Interviewer: A loop tryptophan stands out at this site on our target, a galectin-2-like protein. Here are the sequences.

Target: MEMKMGMTFTIKGKIHNCIDSFYIKLGQGKDLLNLVFNPRFDESAIVLNSWDGTNWGQELRVDHMCFSPGSDVKFTMVFQGNQFQVTLPDGYVISFPNRTSALRLCKWSLRLLLSS

Starting antibody Fv: VH: QVQLPESGPRLVKPSETLSLTCSVSGESILKADYEWTWIRQHPGKGLEWIGNIDLVLFKLYSPSLKTRLTISIDTSKNQFYLRLNSATAADTAVYYCARATADDDLPTDNALFMDVWGQGTTVTVSS VL: DIVMTQSPLSLPVTPGEPASISCRSSQSLVDSFGYTVLDWYLQKPGQSPQLLIYLASKRFSGVPDRFSGSGSGTYFTLKISRVEAEDVGVYYCMQSLQGFRTFGQGTKVEIK

Structure prediction before any mutation:
């Protein structure tokens, strides 16, 4: 499944009621993660970062937690080439830089978000 | 060839913490976004998944153990760890570590299977 | 929680005969991509478990072609077309939908 520049990725589902966090990973492969979007309930923060195959990038931490375990969610991610835009369920927008020159993403995974 | 030897005390007293180490040999733990996994097997019983940790430090724990369980990773030592607080006789088991990975031919990493297993280490919780 | 139920729990066999093990899940194991997230493991006597089949039907590297997996949704089958003496052990199905993993109870395959 390929995510091209300008595409909107809609995430819809129900968060598991017995977890400390969940994530969405978008990348060029197992060893190149352009975006890790990781709401952490146990830290009351959303953590965003990237993995370049050797090092983590600089963390972006956002205190705007609008997710809760056991709740239904619908939110979007847009890959804009030079950055990602994440629109949270309540409309709050987070921007995160694409730290590579890639114009297409071909690997993604998500954990602990029930699809419906 | 990747190997996952488990190590730690074979005997743990009740109420103490059960602590195990899995040493990853033959490759860097940073090579790819694997799930580093703990599984146990009670005497004469089947397999029970304990939990796992990945490269982004995402932790997923069995609900039955979550309140006592910590899984952690040290990438500089190429190791990951199991810590189970307040041990009881019910925690007596063979403990395995395992690597979970995806089929490289698939576009997604959501379907992870355990392709490498450790040899197992027996832990007895007894007075 | 997703419950995995295996049948039979004990399976005595004669070498050269076929064998069939079933596994039933309490809910569908088809993920949002259409993959069936069901694996089969074998634990030979005195050994660690080893992967046989992943995604219900894909044979892991090095696994003999006498092993085959099938099924989708909630009912799954592992077949051994001609059992060999080295195939004895306990067979486990496992689901990993959403990352939480649960094993079936195991099916012990042994020589009559």
């Amino acid at each position: 499944m390929e995510m091209k520049m300008g595409m909107t990725f809609t995430i819809k589902g129900k968060i598991h009621n017995c977890i400390d966090s969940f994530y969405i990973k978008l990348g060029q492969g197992k060893d190149l993660l352009n975006l890790v979007f990781n709401p952490r309930f146990d830290e009351s923060a959303i953590v965003l970062n990237s993995w370049d195959g050797t090092n983590w990038g600089q963390e972006l931490r956002v205190d705007h937690m609008c997710f809760s375990p056991g709740s239904d969610v619908k939110f979007t991610m847009v890959f804009q080439g030079n950055q990602f835009q994440v629109t949270l369920p309540d409309g709050y927008v987070i921007s995160f830089p694409n730290r590579t020159s890639a114009l297409r993403l071909c690997k993604w995974s998500l954990r602990l978000l029930l699809s419906s | 060839q990747v190997q996952l030897p488990e190590s730690g005390p074979r005997l743990v007293k009740p109420s103490e913490t059960l602590s195990l180490t899995c040493s990853v040999s033959g490759e860097s733990i940073l090579k790819a976004d694997y799930e580093w996994t703990w599984i146990r097997q009670h005497p004469g019983k089947g397999l029970e998944w304990i939990g796992n940790i990945d490269l982004v430090l995402f932790k997923l724990y069995s609900p039955s153990l979550k309140t006592r369980l910590t899984i952690s990773i040290d990438t500089s030592k190429n190791q990951f760890y199991l810590r189970l607080n307040s041990a009881t006789a019910a925690d007596t088991a063979v403990y395995y570590c395992a690597r979970a990975t995806a089929d490289d031919d698939l576009p997604t990493d959501n379907a992870l299977f355990m392709d490498v297993w450790g040899q197992g280490t027996t832990v007895t919780v007894s007075s | 929680d997703i419950v995995m139920t295996q049948s039979p729990l004990s399976l005595p066999v004669t070498p050269g005969e076929p064998a069939s093990i079933s596994c039933r899940s309490s809910q569908s194991l088809v993920d949002s991509f259409g993959y069936t997230v069901l694996d089969w493991y074998l634990q030979k006597p005195g050994q660690s478990p080893q992967l046989l089949i992943y995604l219900a039907s894909k044979r892991f590297s090095g696994v003999p072609d006498r092993f085959s997996g099938s099924g989708s949704g909630t009912y799954f089958t592992l077949k051994i077309s001609r059992v060999e003496a080295e195939d004895v052990g306990v067979y486990y199905c496992m689901q990993s939908l959403q990352g939480f993993r649960t094993f079936g109870q195991g099916t012990k395959v042994e020589i009559k």

Designer: Numbering is sequential along each chain, and residues marked heavy or light are the antibody's. Every structure and outcome here is computed from a predicted interface, not measured.

Interviewer: What does heavy Leu55Phe do in CDR-H2?

Designer: It scores about level with the start and isn't kept. The ring extends leucine's contact with target Trp51 to Lys25, Leu33 and Trp56, but light Phe100 leaves target Leu112, possibly offsetting that.

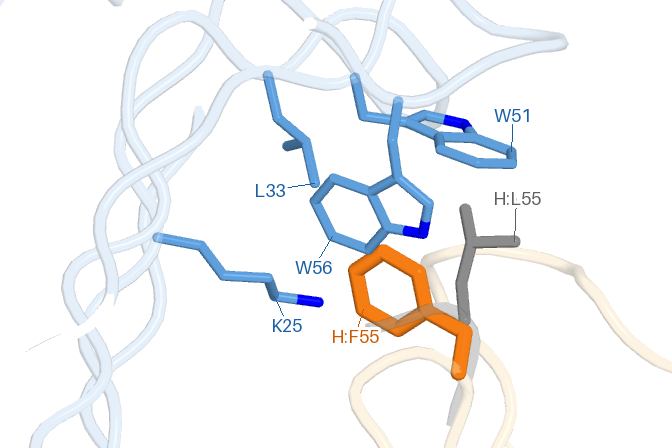
Heavy Leu55Phe beside target Lys25, Leu33, Trp51 and Trp56, with the old side chain gray, the new orange and the target blue. These views use one predicted model apiece and draw its polar contacts as dashes; the discussion ignores those that don't recur across predictions.

Interviewer: And heavy Phe58Leu, in the same loop?

Designer: It comes out ahead in the prediction, becoming the best design so far. Leucine gives up target Ser21 and Phe22 but keeps Tyr23, Arg111 and Leu112, while heavy Val56 gains Tyr23. The smaller side chain may let the loop settle better, despite lost salt bridges nearby.

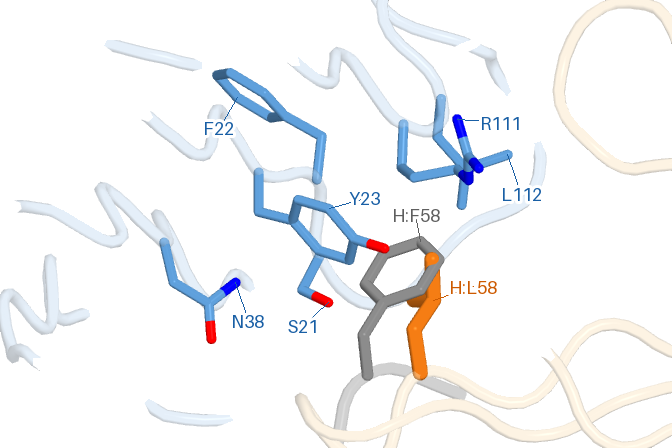
Heavy Phe58Leu with target Tyr23, Arg111 and Leu112.

Interviewer: What about heavy Asp54Gly, heavy Pro107Ile and light Phe33Asp together?

Designer: That candidate underperforms in silico. Heavy 54 loses its hydrogen bond to target Tyr23, heavy 107 trades a backbone bond with target Trp108 for packing, and light 33 leaves target Trp108 and Leu110. Any could be responsible.

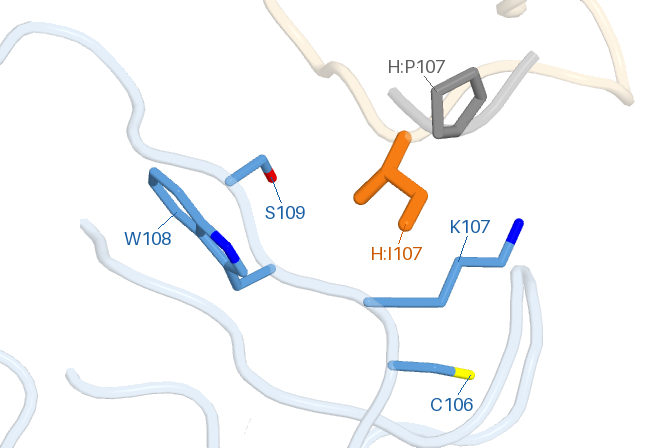
Heavy Pro107Ile near target Trp108, with the old binder overlaid on the new pose.

Interviewer: Heavy Leu60Lys, Asp104Gln and Leu112Ile?

Designer: They score far below the best design so far, with no reliable binding arrangement predicted. Previously, heavy Leu60 lay against target Leu112, heavy Asp104 paired with target Lys30, and heavy Leu112 grazed target Arg111. Adding positive charge and removing negative charge may suit this basic surface poorly.

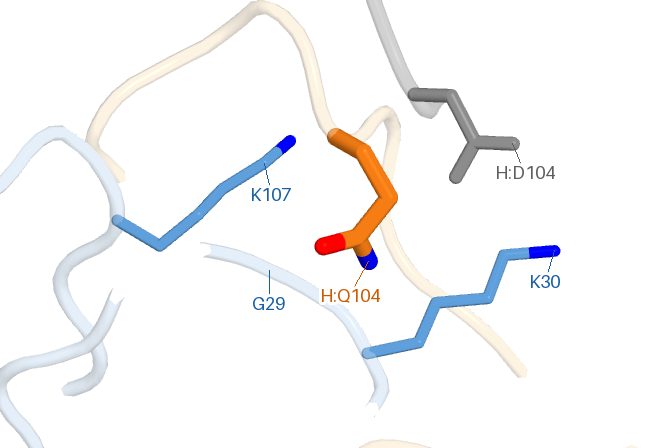
Heavy Asp104Gln near target Lys30 and Lys107, overlaid on the earlier design's pose.

Interviewer: What if heavy Leu55Phe joins heavy Leu58?

Designer: Now the modelled interaction gets stronger, and the substitution is kept. Leucine touches target Trp51 and Trp56; phenylalanine adds Tyr23, Lys25 and Leu33. A broad ring suits aromatic neighbours and lysine's hydrocarbon stem, though its benefit apparently depends on heavy 58.

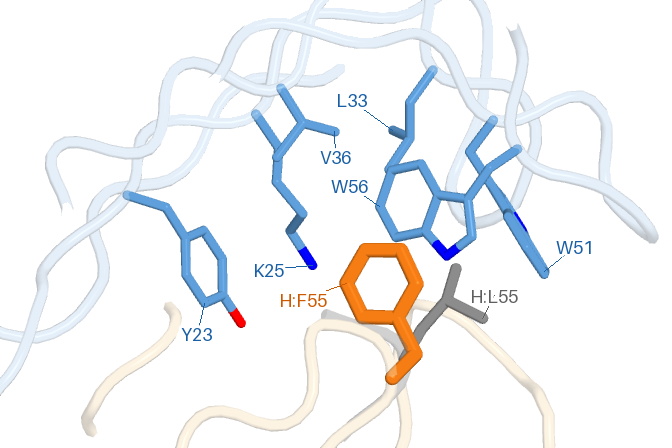
Heavy Leu55Phe among target Tyr23, Lys25, Leu33, Trp51 and Trp56.

Interviewer: How does heavy Leu60Asp fare in CDR-H2?

Designer: It is far inferior by the score. Aspartate still touches target Leu112 and gains a salt bridge to Arg111, but heavy Phe55 loses target Trp51. Placing charge against a leucine probably costs more than the bridge repays.

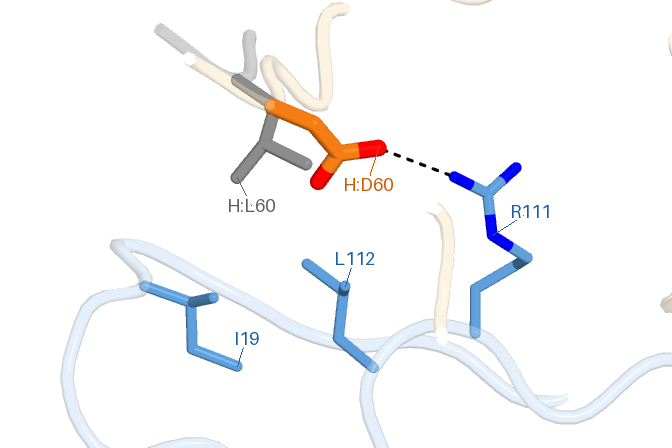
Heavy Leu60Asp beside target Arg111 and Leu112.

Interviewer: And light Gly99Gln, in CDR-L3?

Designer: It comes out behind in the prediction. Glycine only skims target Arg111, whereas glutamine rests on Leu112 and hydrogen-bonds to its backbone. Those gains don't explain the result; perhaps the loop needs glycine's flexibility.

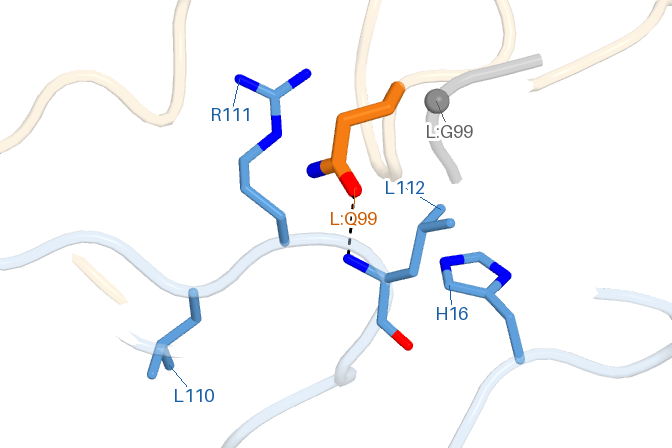
Light Gly99Gln near target Arg111 and Leu112.

Interviewer: Take heavy Asp33Gln, Asp54Asn and Leu58Gly together.

Designer: The modelled interaction gets much weaker, and the antibody shifts. Heavy 33 still meets target Lys30, but heavy 54 loses its bond to target Tyr23, and glycine abandons target Ser21, Tyr23 and Leu112. Lost packing and lost charge may both contribute.

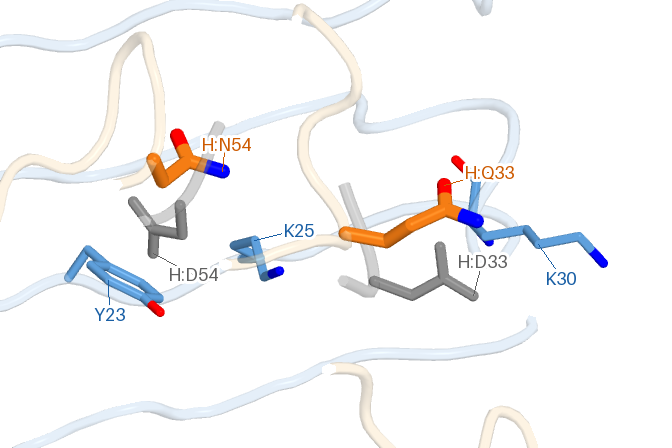
Heavy Asp33Gln and Asp54Asn with target Tyr23, Lys25 and Lys30.

Interviewer: What about heavy Leu30Ile, in CDR-H1?

Designer: It scores below the best design so far. Packing against target Trp51 gives way to a backbone hydrogen bond with Trp56. Isoleucine branches closer to the backbone, which may fit Trp51 less well.

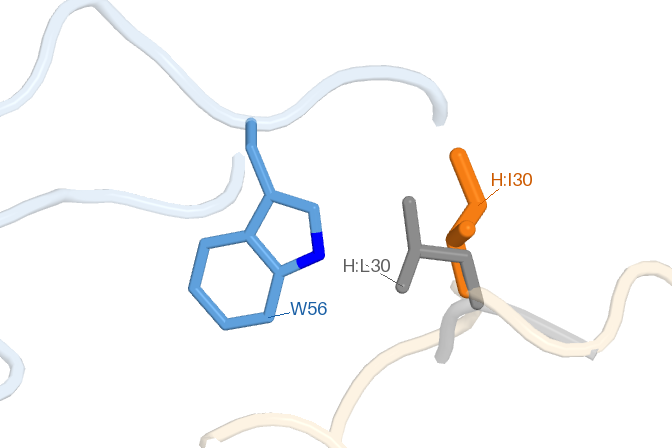
Heavy Leu30Ile near target Trp56, with the old binder overlaid on the new pose.

Interviewer: Heavy Asn110Gln, in CDR-H3?

Designer: The score hardly moves, so asparagine stays. It only brushes target Leu110 and Arg111, while the longer glutamine packs against Leu110 and bonds to its backbone. Extra contacts don't guarantee a gain.

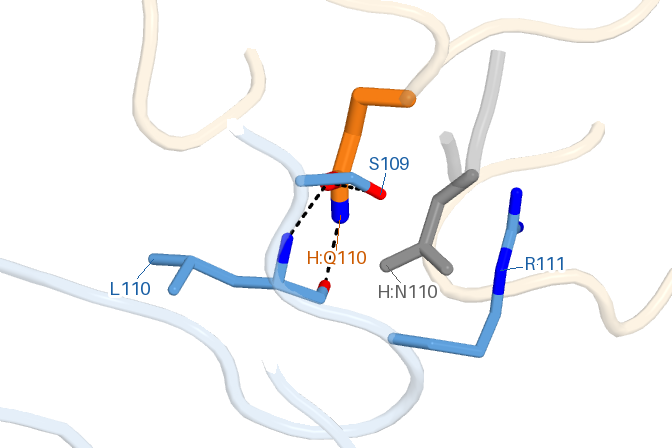
Heavy Asn110Gln beside target Leu110 and Arg111, with the old binder overlaid on the new pose.

Interviewer: And heavy Ala32Ser, heavy Glu35Asp and light Arg101Ala?

Designer: This candidate outperforms the best design so far in silico, and all three carry forward. Serine gives up target Asp31 and Leu33 but bonds to Lys30's backbone. Heavy 35 keeps its salt bridge with target Arg111, which heavy Asp54 now joins. Light 101 makes no lasting target contact either way. No substitution can take the credit alone.

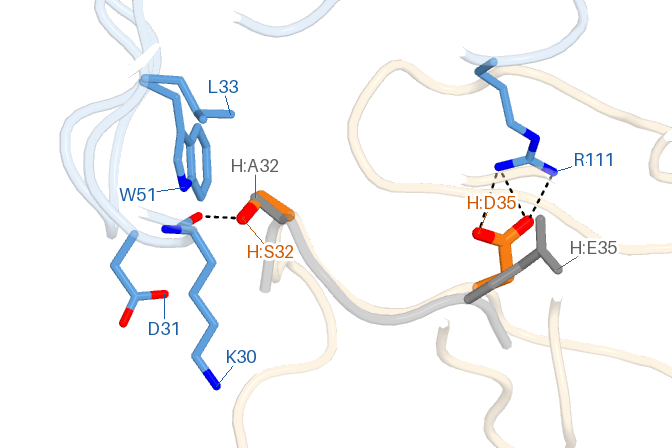
Heavy Ala32Ser and Glu35Asp with target Lys30, Asp31, Leu33 and Arg111.

Interviewer: What happens with heavy Asp109Ile, in CDR-H3?

Designer: The modelled interaction gets weaker. Aspartate forms a salt bridge with target Lys25, bonds to Ser109 and Leu110's backbone, and lies against Arg111. Isoleucine merely packs against Leu110, so the lost polar network is the likely cost.

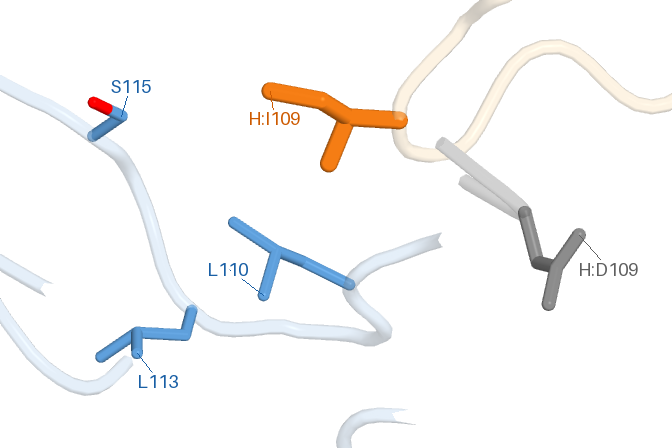
Heavy Asp109Ile near target Leu110, with the old binder overlaid on the new pose.

Interviewer: Heavy Asp54Thr with light Phe33Ala and Phe100Leu?

Designer: They come out far behind in the prediction. Threonine loses aspartate's bonds to target Tyr23 and Arg111. Light 33 leaves target Trp108 and Ser115, and light 100, formerly against target His16 and Ile19, scarcely reaches His16. These losses can't be ranked separately.

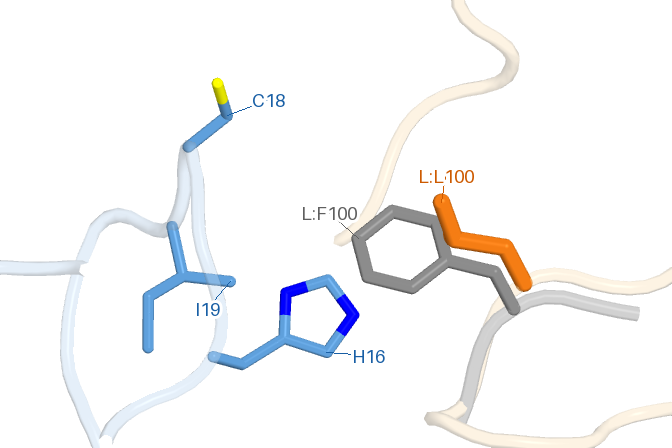
Light Phe100Leu near target His16 and Ile19.

Interviewer: What about heavy Asp35Thr, in CDR-H1?

Designer: It is roughly equal by the score and isn't adopted. The salt bridge to target Arg111 fades to a glancing touch. That bridge seems dispensable, perhaps because heavy Asp54 also pairs with the arginine.

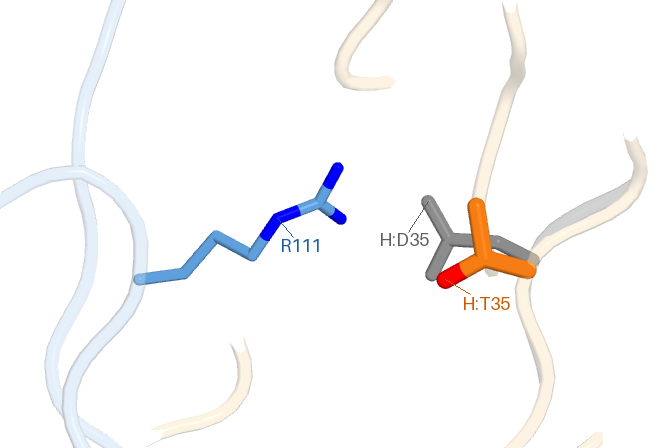
Heavy Asp35Thr beside target Arg111.

Interviewer: Heavy Asp33Leu, Leu60Ala and Thr108Ile?

Designer: The candidate underperforms badly in silico. Heavy 33 swaps its salt bridge with target Lys30 for packing on target Leu33 and Trp51, while heavy Leu30 loses Trp51. Alanine hardly reaches target Leu112, and isoleucine drops threonine's bond to target Leu110's backbone. The blame may be shared.

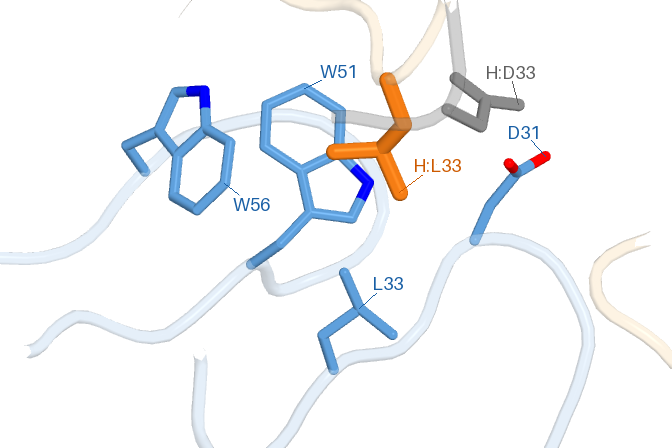
Heavy Asp33Leu near target Leu33 and Trp51, with the old binder overlaid on the new pose.

Interviewer: And heavy Leu30Tyr, heavy Ser32Asn and light Phe33Leu?

Designer: They score below the best design so far. Tyrosine keeps target Trp51 and adds Trp56, and asparagine, like serine, bonds to target Lys25 and Lys30. Light 33 loses target Trp108 and Ser115, a plausible but unisolated cause.

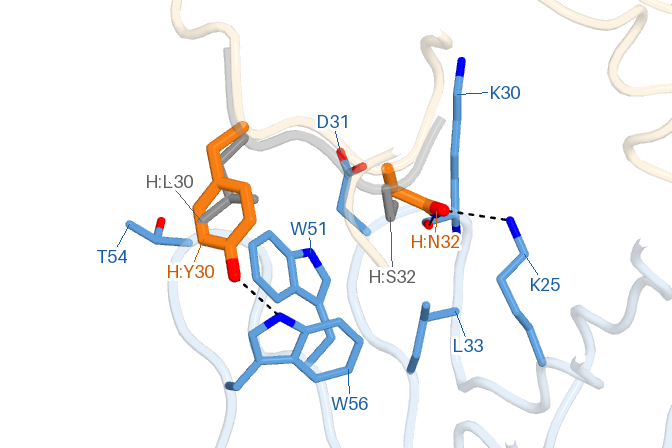
Heavy Ser32Asn and Leu30Tyr with target Lys25, Lys30, Trp51 and Trp56.

Interviewer: Which design is best overall?

Designer: The one with heavy Ala32Ser, Glu35Asp, Leu55Phe and Phe58Leu, plus light Arg101Ala. It scores far above the start, with a confidently predicted interface.

Its sequence: VH: QVQLPESGPRLVKPSETLSLTCSVSGESILKSDYDWTWIRQHPGKGLEWIGNIDFVLLKLYSPSLKTRLTISIDTSKNQFYLRLNSATAADTAVYYCARATADDDLPTDNALFMDVWGQGTTVTVSS VL: DIVMTQSPLSLPVTPGEPASISCRSSQSLVDSFGYTVLDWYLQKPGQSPQLLIYLASKRFSGVPDRFSGSGSGTYFTLKISRVEAEDVGVYYCMQSLQGFATFGQGTKVEIK

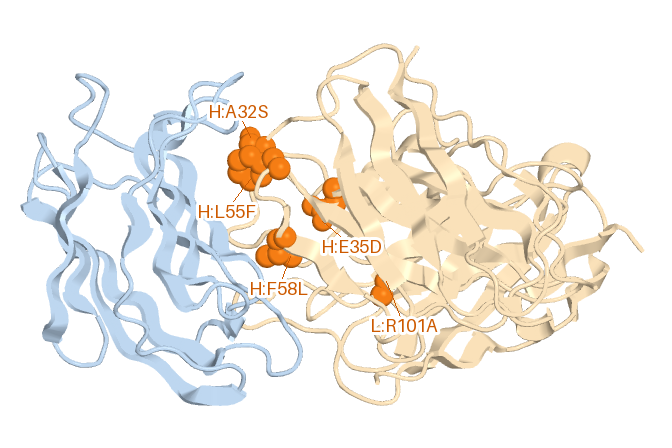
The final complex, target pale blue and binder pale orange, with side chains that differ from the start as orange spheres.

Interviewer: So what does this target want?

Designer: The predictions favor well-fitted hydrophobic side chains: heavy Leu30 and Phe55 at target Trp51, the latter also reaching Trp56, and heavy Leu58 and Leu60 at target Leu112. They favor heavy Asp109 opposite target Lys25, and glycine at light 99.

Evidence from combined substitutions more tentatively supports heavy Asp54 at target Tyr23 and Arg111, heavy Asp33 and Asp104 at target Lys30, and aromatic light Phe33 and Phe100 at target Trp108 and His16. Heavy 35 and 110 tolerate some change.

The predictions argue against charge at heavy 60, isoleucine at heavy 30 or 109, and sacrificing good packing for an extra polar bond.